# Reshaping a minibinder's interface with a bacterial CSD domain-containing protein

Target, a bacterial CSD domain-containing protein (possibly a single domain of it): MYGLLAIFWSLGFLSIIGYVYGRKIKRNFRGETGTIKWFDPSKGYGFLIRDKGGDLFVHLRSVQSQDRRKLKENTRVRFSVENTEKGPQAENIKII

Starting minibinder, 83 residues: NEEEEEEEDEEAERDFKRAALDVIEDLAKDPNNKDIQRKLKDYLGYIPSERMFKMLFAKARKKGSPKAIKMIAEAYKKWKAKQ

Here is the predicted structure of the unmutated complex.
Amino acid sequence: MYGLLAIFWSLGFLSIIGYVYGRKIKRNFRGETGTIKWFDPSKGYGFLIRDKGGDLFVHLRSVQSQDRRKLKENTRVRFSVENTEKGPQAENIKII
Amino acid sequence: NEEEEEEEDEEAERDFKRAALDVIEDLAKDPNNKDIQRKLKDYLGYIPSERMFKMLFAKARKKGSPKAIKMIAEAYKKWKAKQ
Repeated sequence: MYGLLAIFWSLGFLSIIGYVYGRKIKRNFRGETGTIKWFDPSKGYGFLIRDKGGDLFVHLRSVQSQDRRKLKENTRVRFSVENTEKGPQAENIKII
Repeated sequence: NEEEEEEEDEEAERDFKRAALDVIEDLAKDPNNKDIQRKLKDYLGYIPSERMFKMLFAKARKKGSPKAIKMIAEAYKKWKAKQ
């Protein structure tokens, strides 16, 4: 009997952890996809088009370091969107 | 982490402002360049505040760019209509 209760509590705990991290992972992995509209590597900025629609400003600093030299028009990217006082912003941009 | 997010937002605003001012300067140097005009249009659609519009107007006037002034004025009208 106590062995079954311990298993039950362990499964409940894993379920709660999975739910909490599932929400967090879902929010983080709600990273959107989009396409680089244009990017100026000498100035370090550009714009992308969200697959959901609308444009986002891209700064080189928000691009993962290994991809910073590879951005060009029509590059497919994944990014997270952070809501700010100025509106949504693209962060953690990586080539896919 | 609220302080780190506020610092990143301020940096992003400075980065965007600098980028937009640079494009206005580029347009002043080559006013008929359609590529530069398209880039400026993208920036103008992204402006978050009336203060930034005022800064962009001031830059365009200082550089003597009638094309930039016209484009900024059009974008400002659209932005005001959304407020």

The target's site lies mostly on β-strands, with an aromatic patch formed by W38, Y45, F47 and F57. Around it are polar and charged residues, including K37, D40, K43, D55, H59 and R61, and a loop bearing K86. The binder faces this surface with helix 1, helix 2 and the loop that follows.

None of these binders was made or assayed; structures and binding effects alike are computed. Each candidate carries one substitution in the binder and is compared with the parent sequence, the best design up to that point.

## 1. F16V

The predicted effect of F16V on affinity is detrimental. In helix 1, both phenylalanine and valine rest against target F57, but with valine, binder E11 loses contact with target R61 and binder P48 with target K86. A short, β-branched residue may seat this helix less well, with effects beyond its own position. F16 stays.

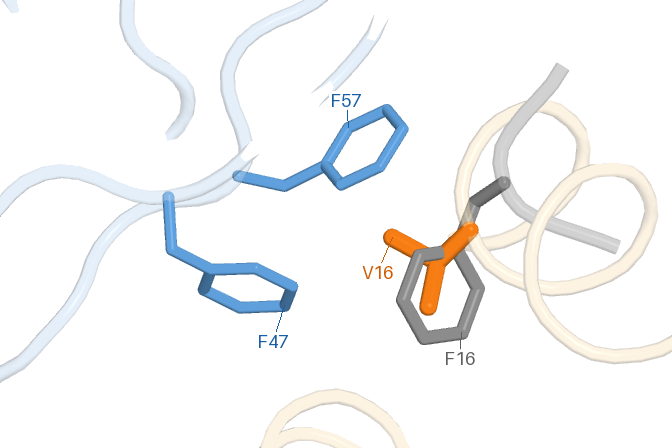
F16V beside target F47 and F57, with the old side chain in gray, the new one in orange and target residues in blue. Dashes in these pictures mark polar contacts in a single prediction; the description keeps to bonds found in a majority of the models.

## 2. D22S

D22S is computed to improve affinity over the parent sequence. The aspartate in helix 1 only grazes target K43 and Y45, whereas serine forms a hydrogen bond with that lysine. A small hydroxyl apparently fits here better than a carboxylate, even beside a positive charge. S22 is carried forward.

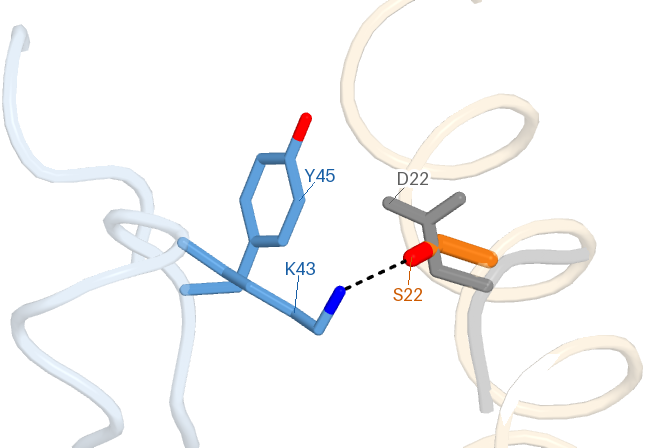
D22S with target K43 and Y45.

## 3. Y43F

Against the parent sequence, Y43F is predicted to make a better binder. In the parent, this helix 2 tyrosine lies against target W38, F47 and F57. Phenylalanine keeps those partners and regains target Y45, which the tyrosine touched in the starting design. Binder V23 also comes into contact with target Y45. Removing the hydroxyl probably lets the ring settle into the aromatic patch without burying a polar group. F43 joins the parent sequence.

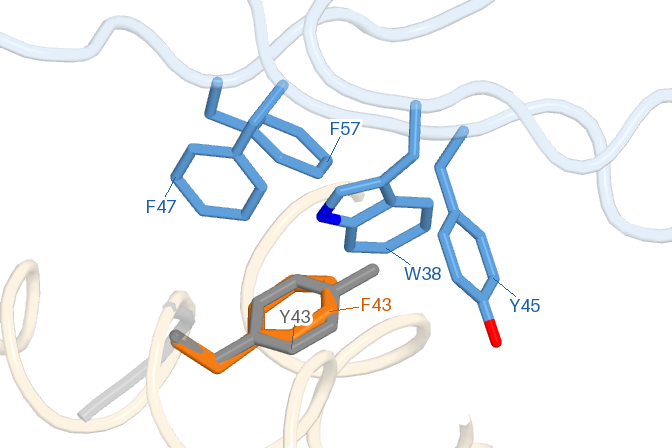
Y43F among target W38, Y45, F47 and F57.

## 4. K39R

No effect on affinity is expected from K39R. At this helix 2 position, lysine and arginine each lean on target W38 and form a salt bridge with target D40. Both offer a long chain with a positive tip, which likely makes them interchangeable. K39 is retained.

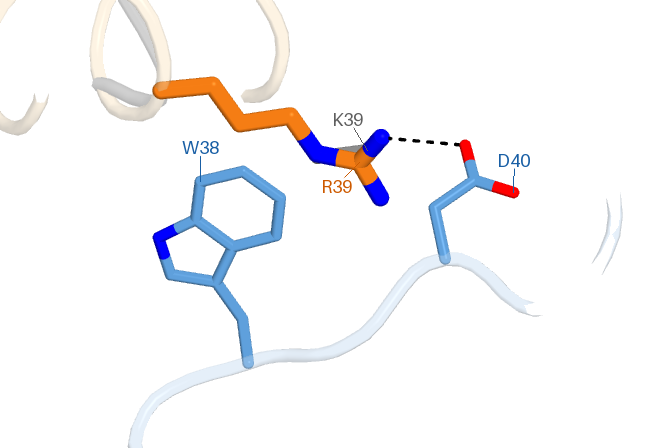
K39R with target W38 and D40.

## 5. D42G

Modelled affinity declines steeply with D42G. The helix 2 aspartate forms a salt bridge with target K37, hydrogen-bonds to target W38 and touches target F47. With glycine, the binder cannot be placed reliably. Those interactions seem to outweigh the aspartate's proximity to the like-charged target D55, although glycine may also destabilize the helix. D42 stays.

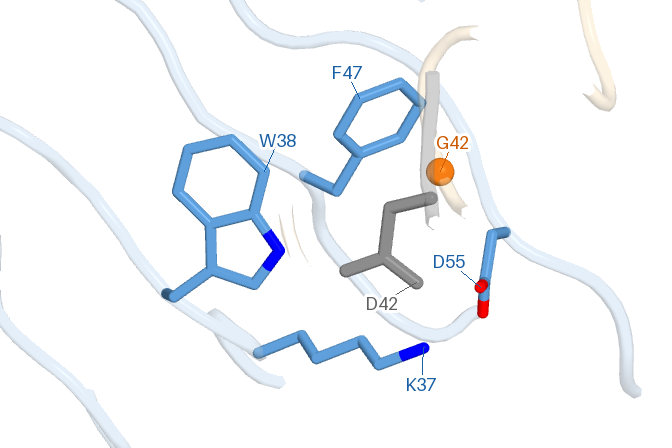
D42G with target K37, W38, F47 and D55.

## 6. A12L

A12L is predicted to leave binding about the same. Alanine in helix 1 scarcely reaches target Q89, while the longer leucine makes fuller contact. Laying a hydrocarbon against a polar side chain may simply offer little reward. The parent sequence keeps A12.

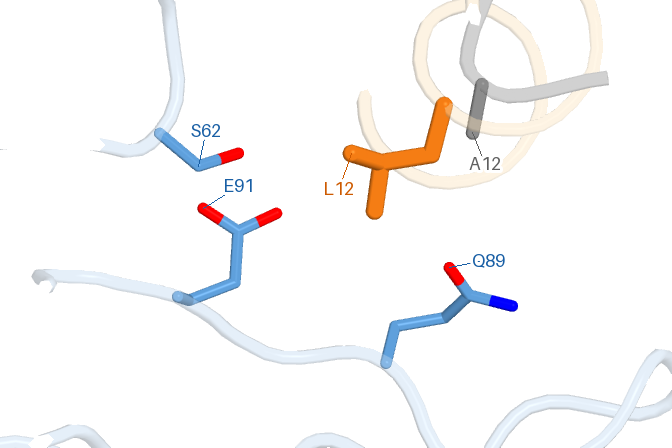
A12L near target S62, Q89 and E91.

## 7. K39F

The computed effect of K39F on affinity is strongly detrimental. Lysine pairs with target D40 while lying along target W38, and the phenylalanine candidate has no dependable binding mode. A ring could in principle sit against tryptophan, but it cannot form the salt bridge, which suggests that the charge matters. K39 remains.

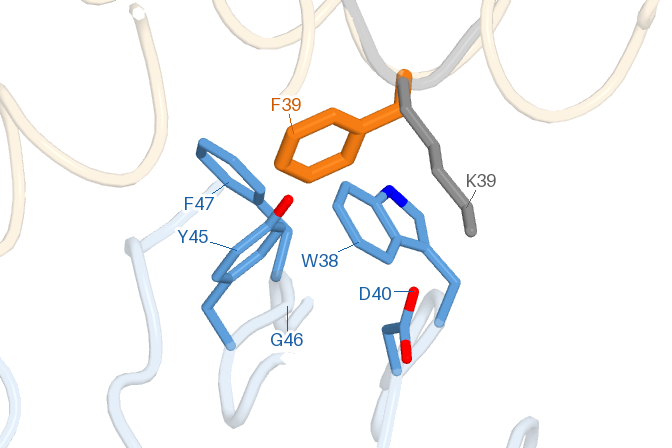
K39F laid onto the parent's pose, with target W38, D40, Y45 and F47.

## 8. D15E

With D15E, predicted affinity shows no real departure from the parent sequence. Either acid in helix 1 contacts target H59 and forms a salt bridge with target R61. The flexible arginine can presumably accommodate the extra methylene group. D15 is kept.

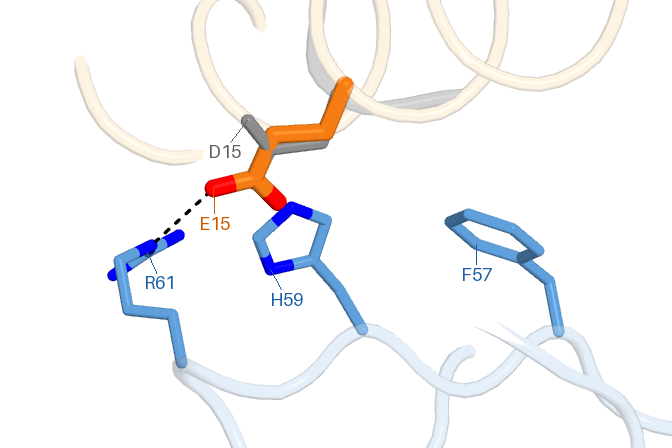
D15E with target F57, H59 and R61.

## 9. I47V

I47V is expected to leave binding essentially unchanged. Neither isoleucine nor valine makes lasting contact with the target from the loop after helix 2, so trimming the side chain has no evident interaction to disturb. The substitution is not adopted.

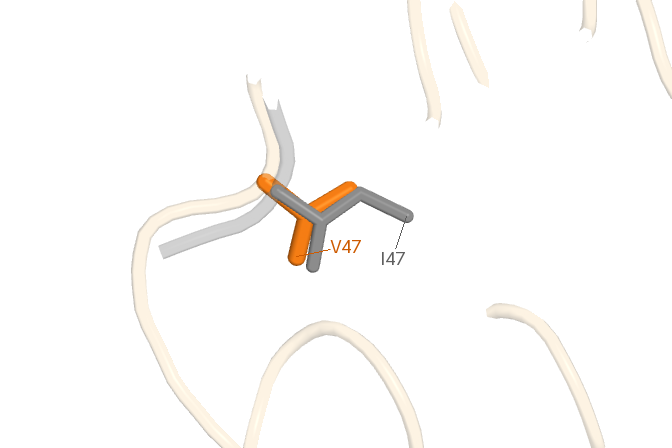
I47V, with no target residue close enough to be drawn.

## 10. A19M

The predicted effect of A19M is a large loss of affinity. Alanine in helix 1 nestles against target Y45 and F57, and methionine retains only Y45. Binder E13 also parts from target K86, and binder D15 from target H59. The helix probably approaches too closely here to admit a long side chain. A19 stays.

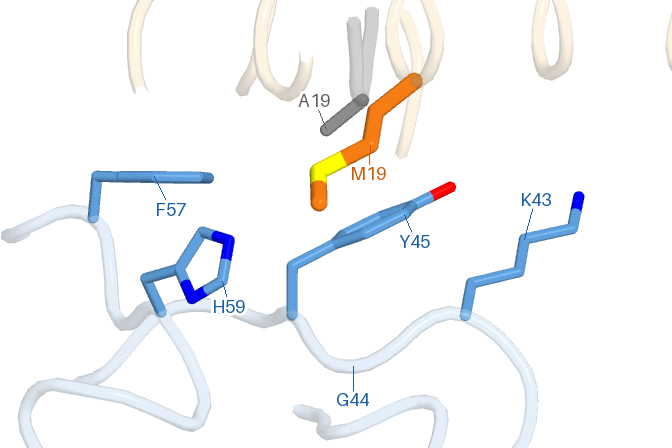
A19M with target K43, Y45, F57 and H59.

## 11. F43I

Computed affinity for F43I stays level with the parent sequence. Phenylalanine spans target W38, Y45, F47 and F57, whereas isoleucine touches only F47. The contacts do not explain why this costs so little, though hydrophobic character may matter more than the ring itself. F43 is retained.

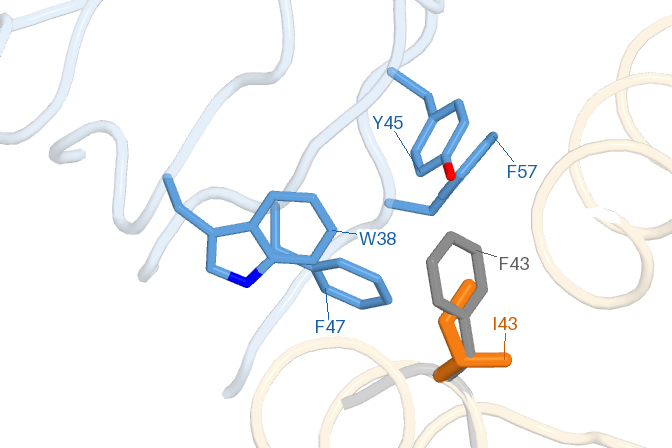
F43I among target W38, Y45, F47 and F57.

## 12. D26Y

D26Y is predicted to make a far poorer binder. The helix 1 aspartate forms a salt bridge with target K43, and with tyrosine no convincing complex emerges. The lost charge pair, the added bulk or both could be responsible. D26 stays.

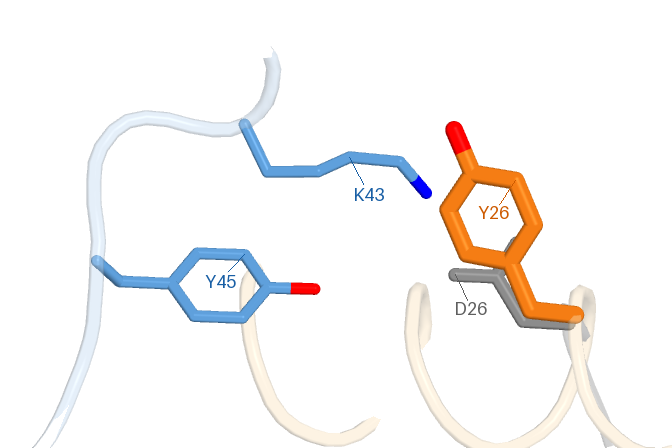
D26Y laid onto the parent's pose, with target K43 and Y45.

## 13. F43E

The modelled effect of F43E on affinity is severely detrimental. Phenylalanine sits within the target's aromatic patch, while the glutamate candidate finds no well-defined position on the target. Since isoleucine is tolerated, the likely problem is the cost of stripping water from a charge in nonpolar surroundings. F43 remains.

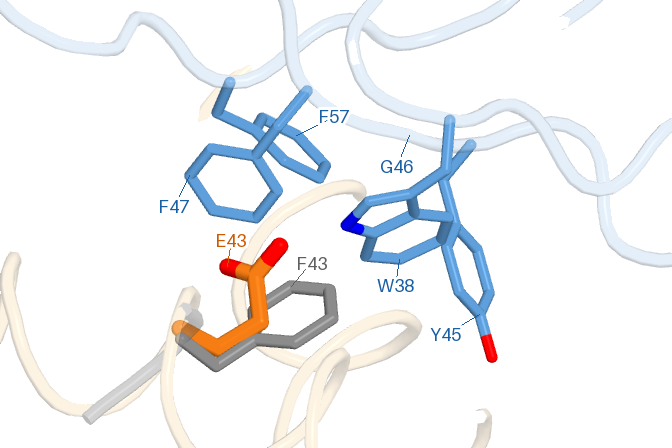
F43E laid onto the parent's pose, with target W38, Y45, F47 and F57.

## 14. V23D

Predicted affinity falls far below that of the parent sequence with V23D. Valine in helix 1 rests on target Y45. Aspartate instead hydrogen-bonds to it and forms a salt bridge with target K43, and the binder shifts. Binder R38 now meets target W38, but binder A19 leaves target F57, and binder F43 leaves target W38 and F47. The new polar bonds appear to come at the expense of more valuable central packing. V23 is kept.

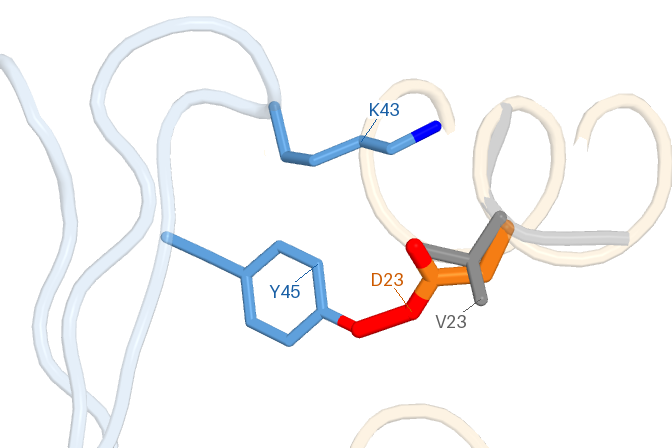
V23D with target K43 and Y45, the parent binder laid onto the new pose.

## 15. I47R

Against the parent sequence, I47R is expected to give a better binder. Isoleucine has no stable partner on the target, but arginine reaches from the binder's loop to lie against target K86 and hydrogen-bond to its backbone. Length and hydrogen-bond donors, which isoleucine and valine side chains lack, plausibly explain the gain despite the lysine's like charge. R47 is carried forward.

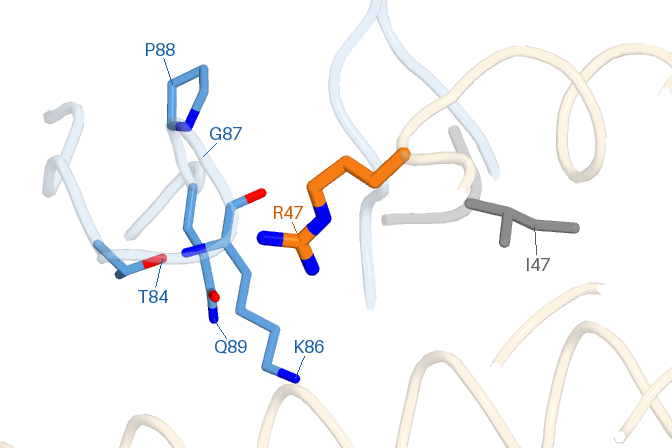
I47R with target T84, K86, G87, P88 and Q89.

## 16. K39L

The predicted effect of K39L on affinity is strongly detrimental. Lysine engages target W38 and D40, whereas leucine leaves the binding arrangement unresolved. With arginine tolerated and both hydrophobic replacements costly, this position seems to need a positive charge within reach of target D40. K39 stays.

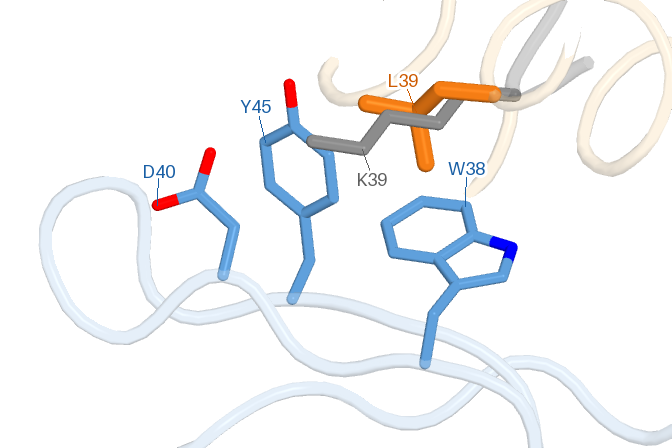
K39L laid onto the parent's pose, with target W38, D40 and Y45.

## 17. V23T

V23T brings no appreciable departure in computed affinity. Threonine only brushes target Y45, where valine makes firmer contact, but the backbone of binder A19 gains a hydrogen bond to that tyrosine. The changes may offset each other, and threonine, unlike aspartate, preserves valine's shape and neutrality. V23 is retained.

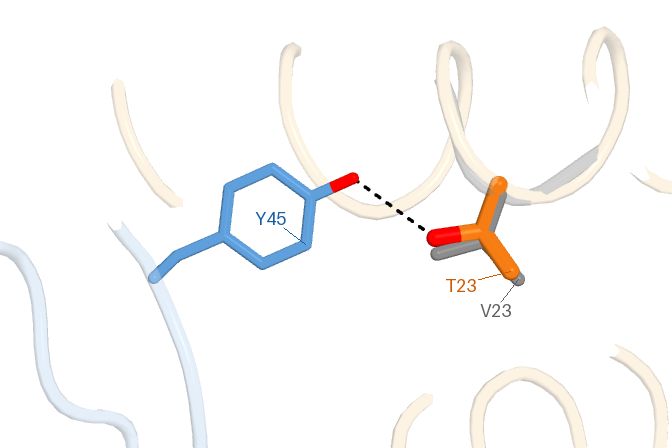
V23T beside target Y45.

## 18. F16E

F16E is predicted to leave binding much as it is. Glutamate still lies against target F57, although binder Y46 loses its hydrogen bond to the backbone of target P88 and binder R47 no longer packs against target K86. These losses do not account for the neutral result. Glutamate may fare better here than valine because it is longer and more comfortable in a helix. F16 stays.

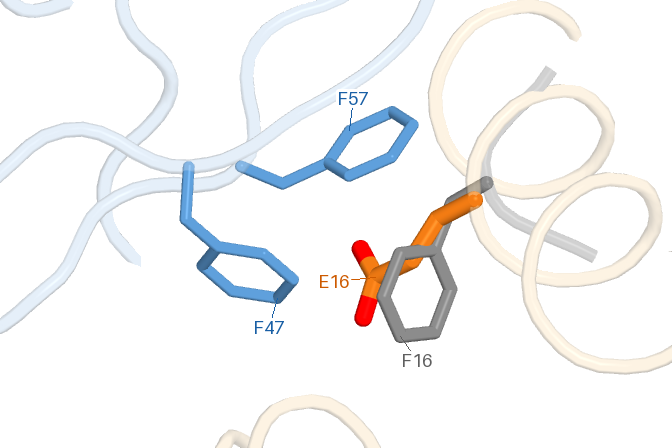
F16E with target F47 and F57.

## 19. E6D

No effect on affinity is expected from E6D. Near the start of helix 1, neither acid holds a persistent contact with the target, and the charge is conserved. The parent sequence keeps E6.

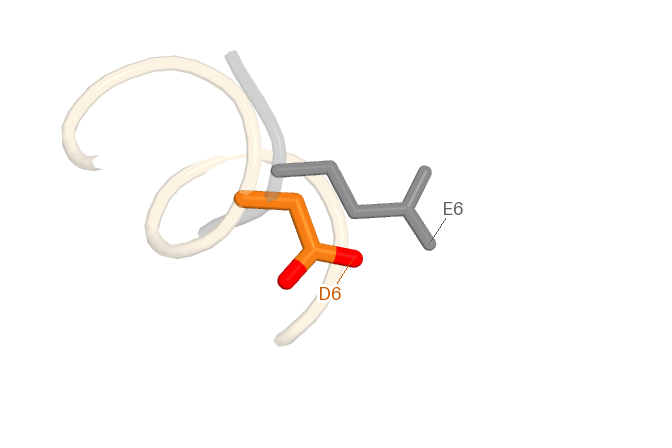
E6D, with no target residue near enough to be drawn.

## The resulting design

The best design combines D22S, Y43F and I47R. It is predicted to bind far better than the starting minibinder, and its interface is modelled with confidence.

Final sequence: NEEEEEEEDEEAERDFKRAALSVIEDLAKDPNNKDIQRKLKDFLGYRPSERMFKMLFAKARKKGSPKAIKMIAEAYKKWKAKQ

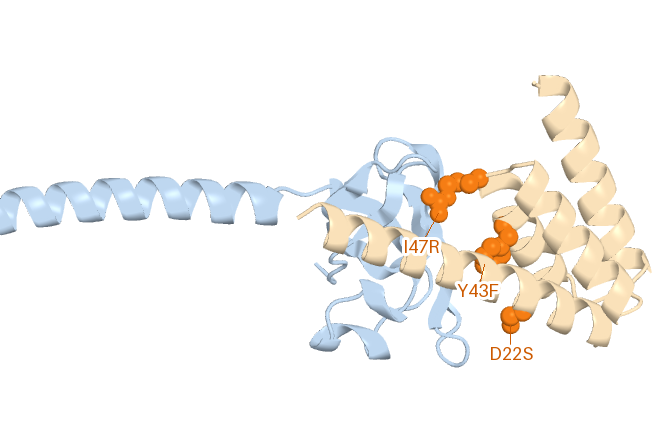
The whole final complex, with the target in pale blue, the binder in pale orange and the side chains that differ from the start as orange spheres.

## What this target wants from a binder

The predictions favor a close, nonpolar fit over target W38, Y45, F47 and F57. Binder position 43 does best with phenylalanine or isoleucine, position 19 with a small residue such as alanine, and position 23 with a compact, neutral valine or threonine. Position 16 accepts phenylalanine or glutamate against target F57. Binder Y46 also covers target F47 and F57 and hydrogen-bonds to the target's backbone, though no candidate probes its importance.

Around that center, the predictions favor complementary charges: binder D26 with target K43, binder D42 with target K37, lysine or arginine at binder position 39 with target D40, and either acid at binder position 15 with target R61. They also reward well-placed hydrogen bonds, which in the final design link binder S22 to target K43 and Y45, and binder R47 to the backbone of target K86.

In the binder, the predictions argue against valine at 16, bulk at 19, a negative charge at 23 or 43, and trading the charged residues at 26, 39 or 42 for the uncharged ones tried here. They favor new contacts only when the packing over the aromatic patch survives.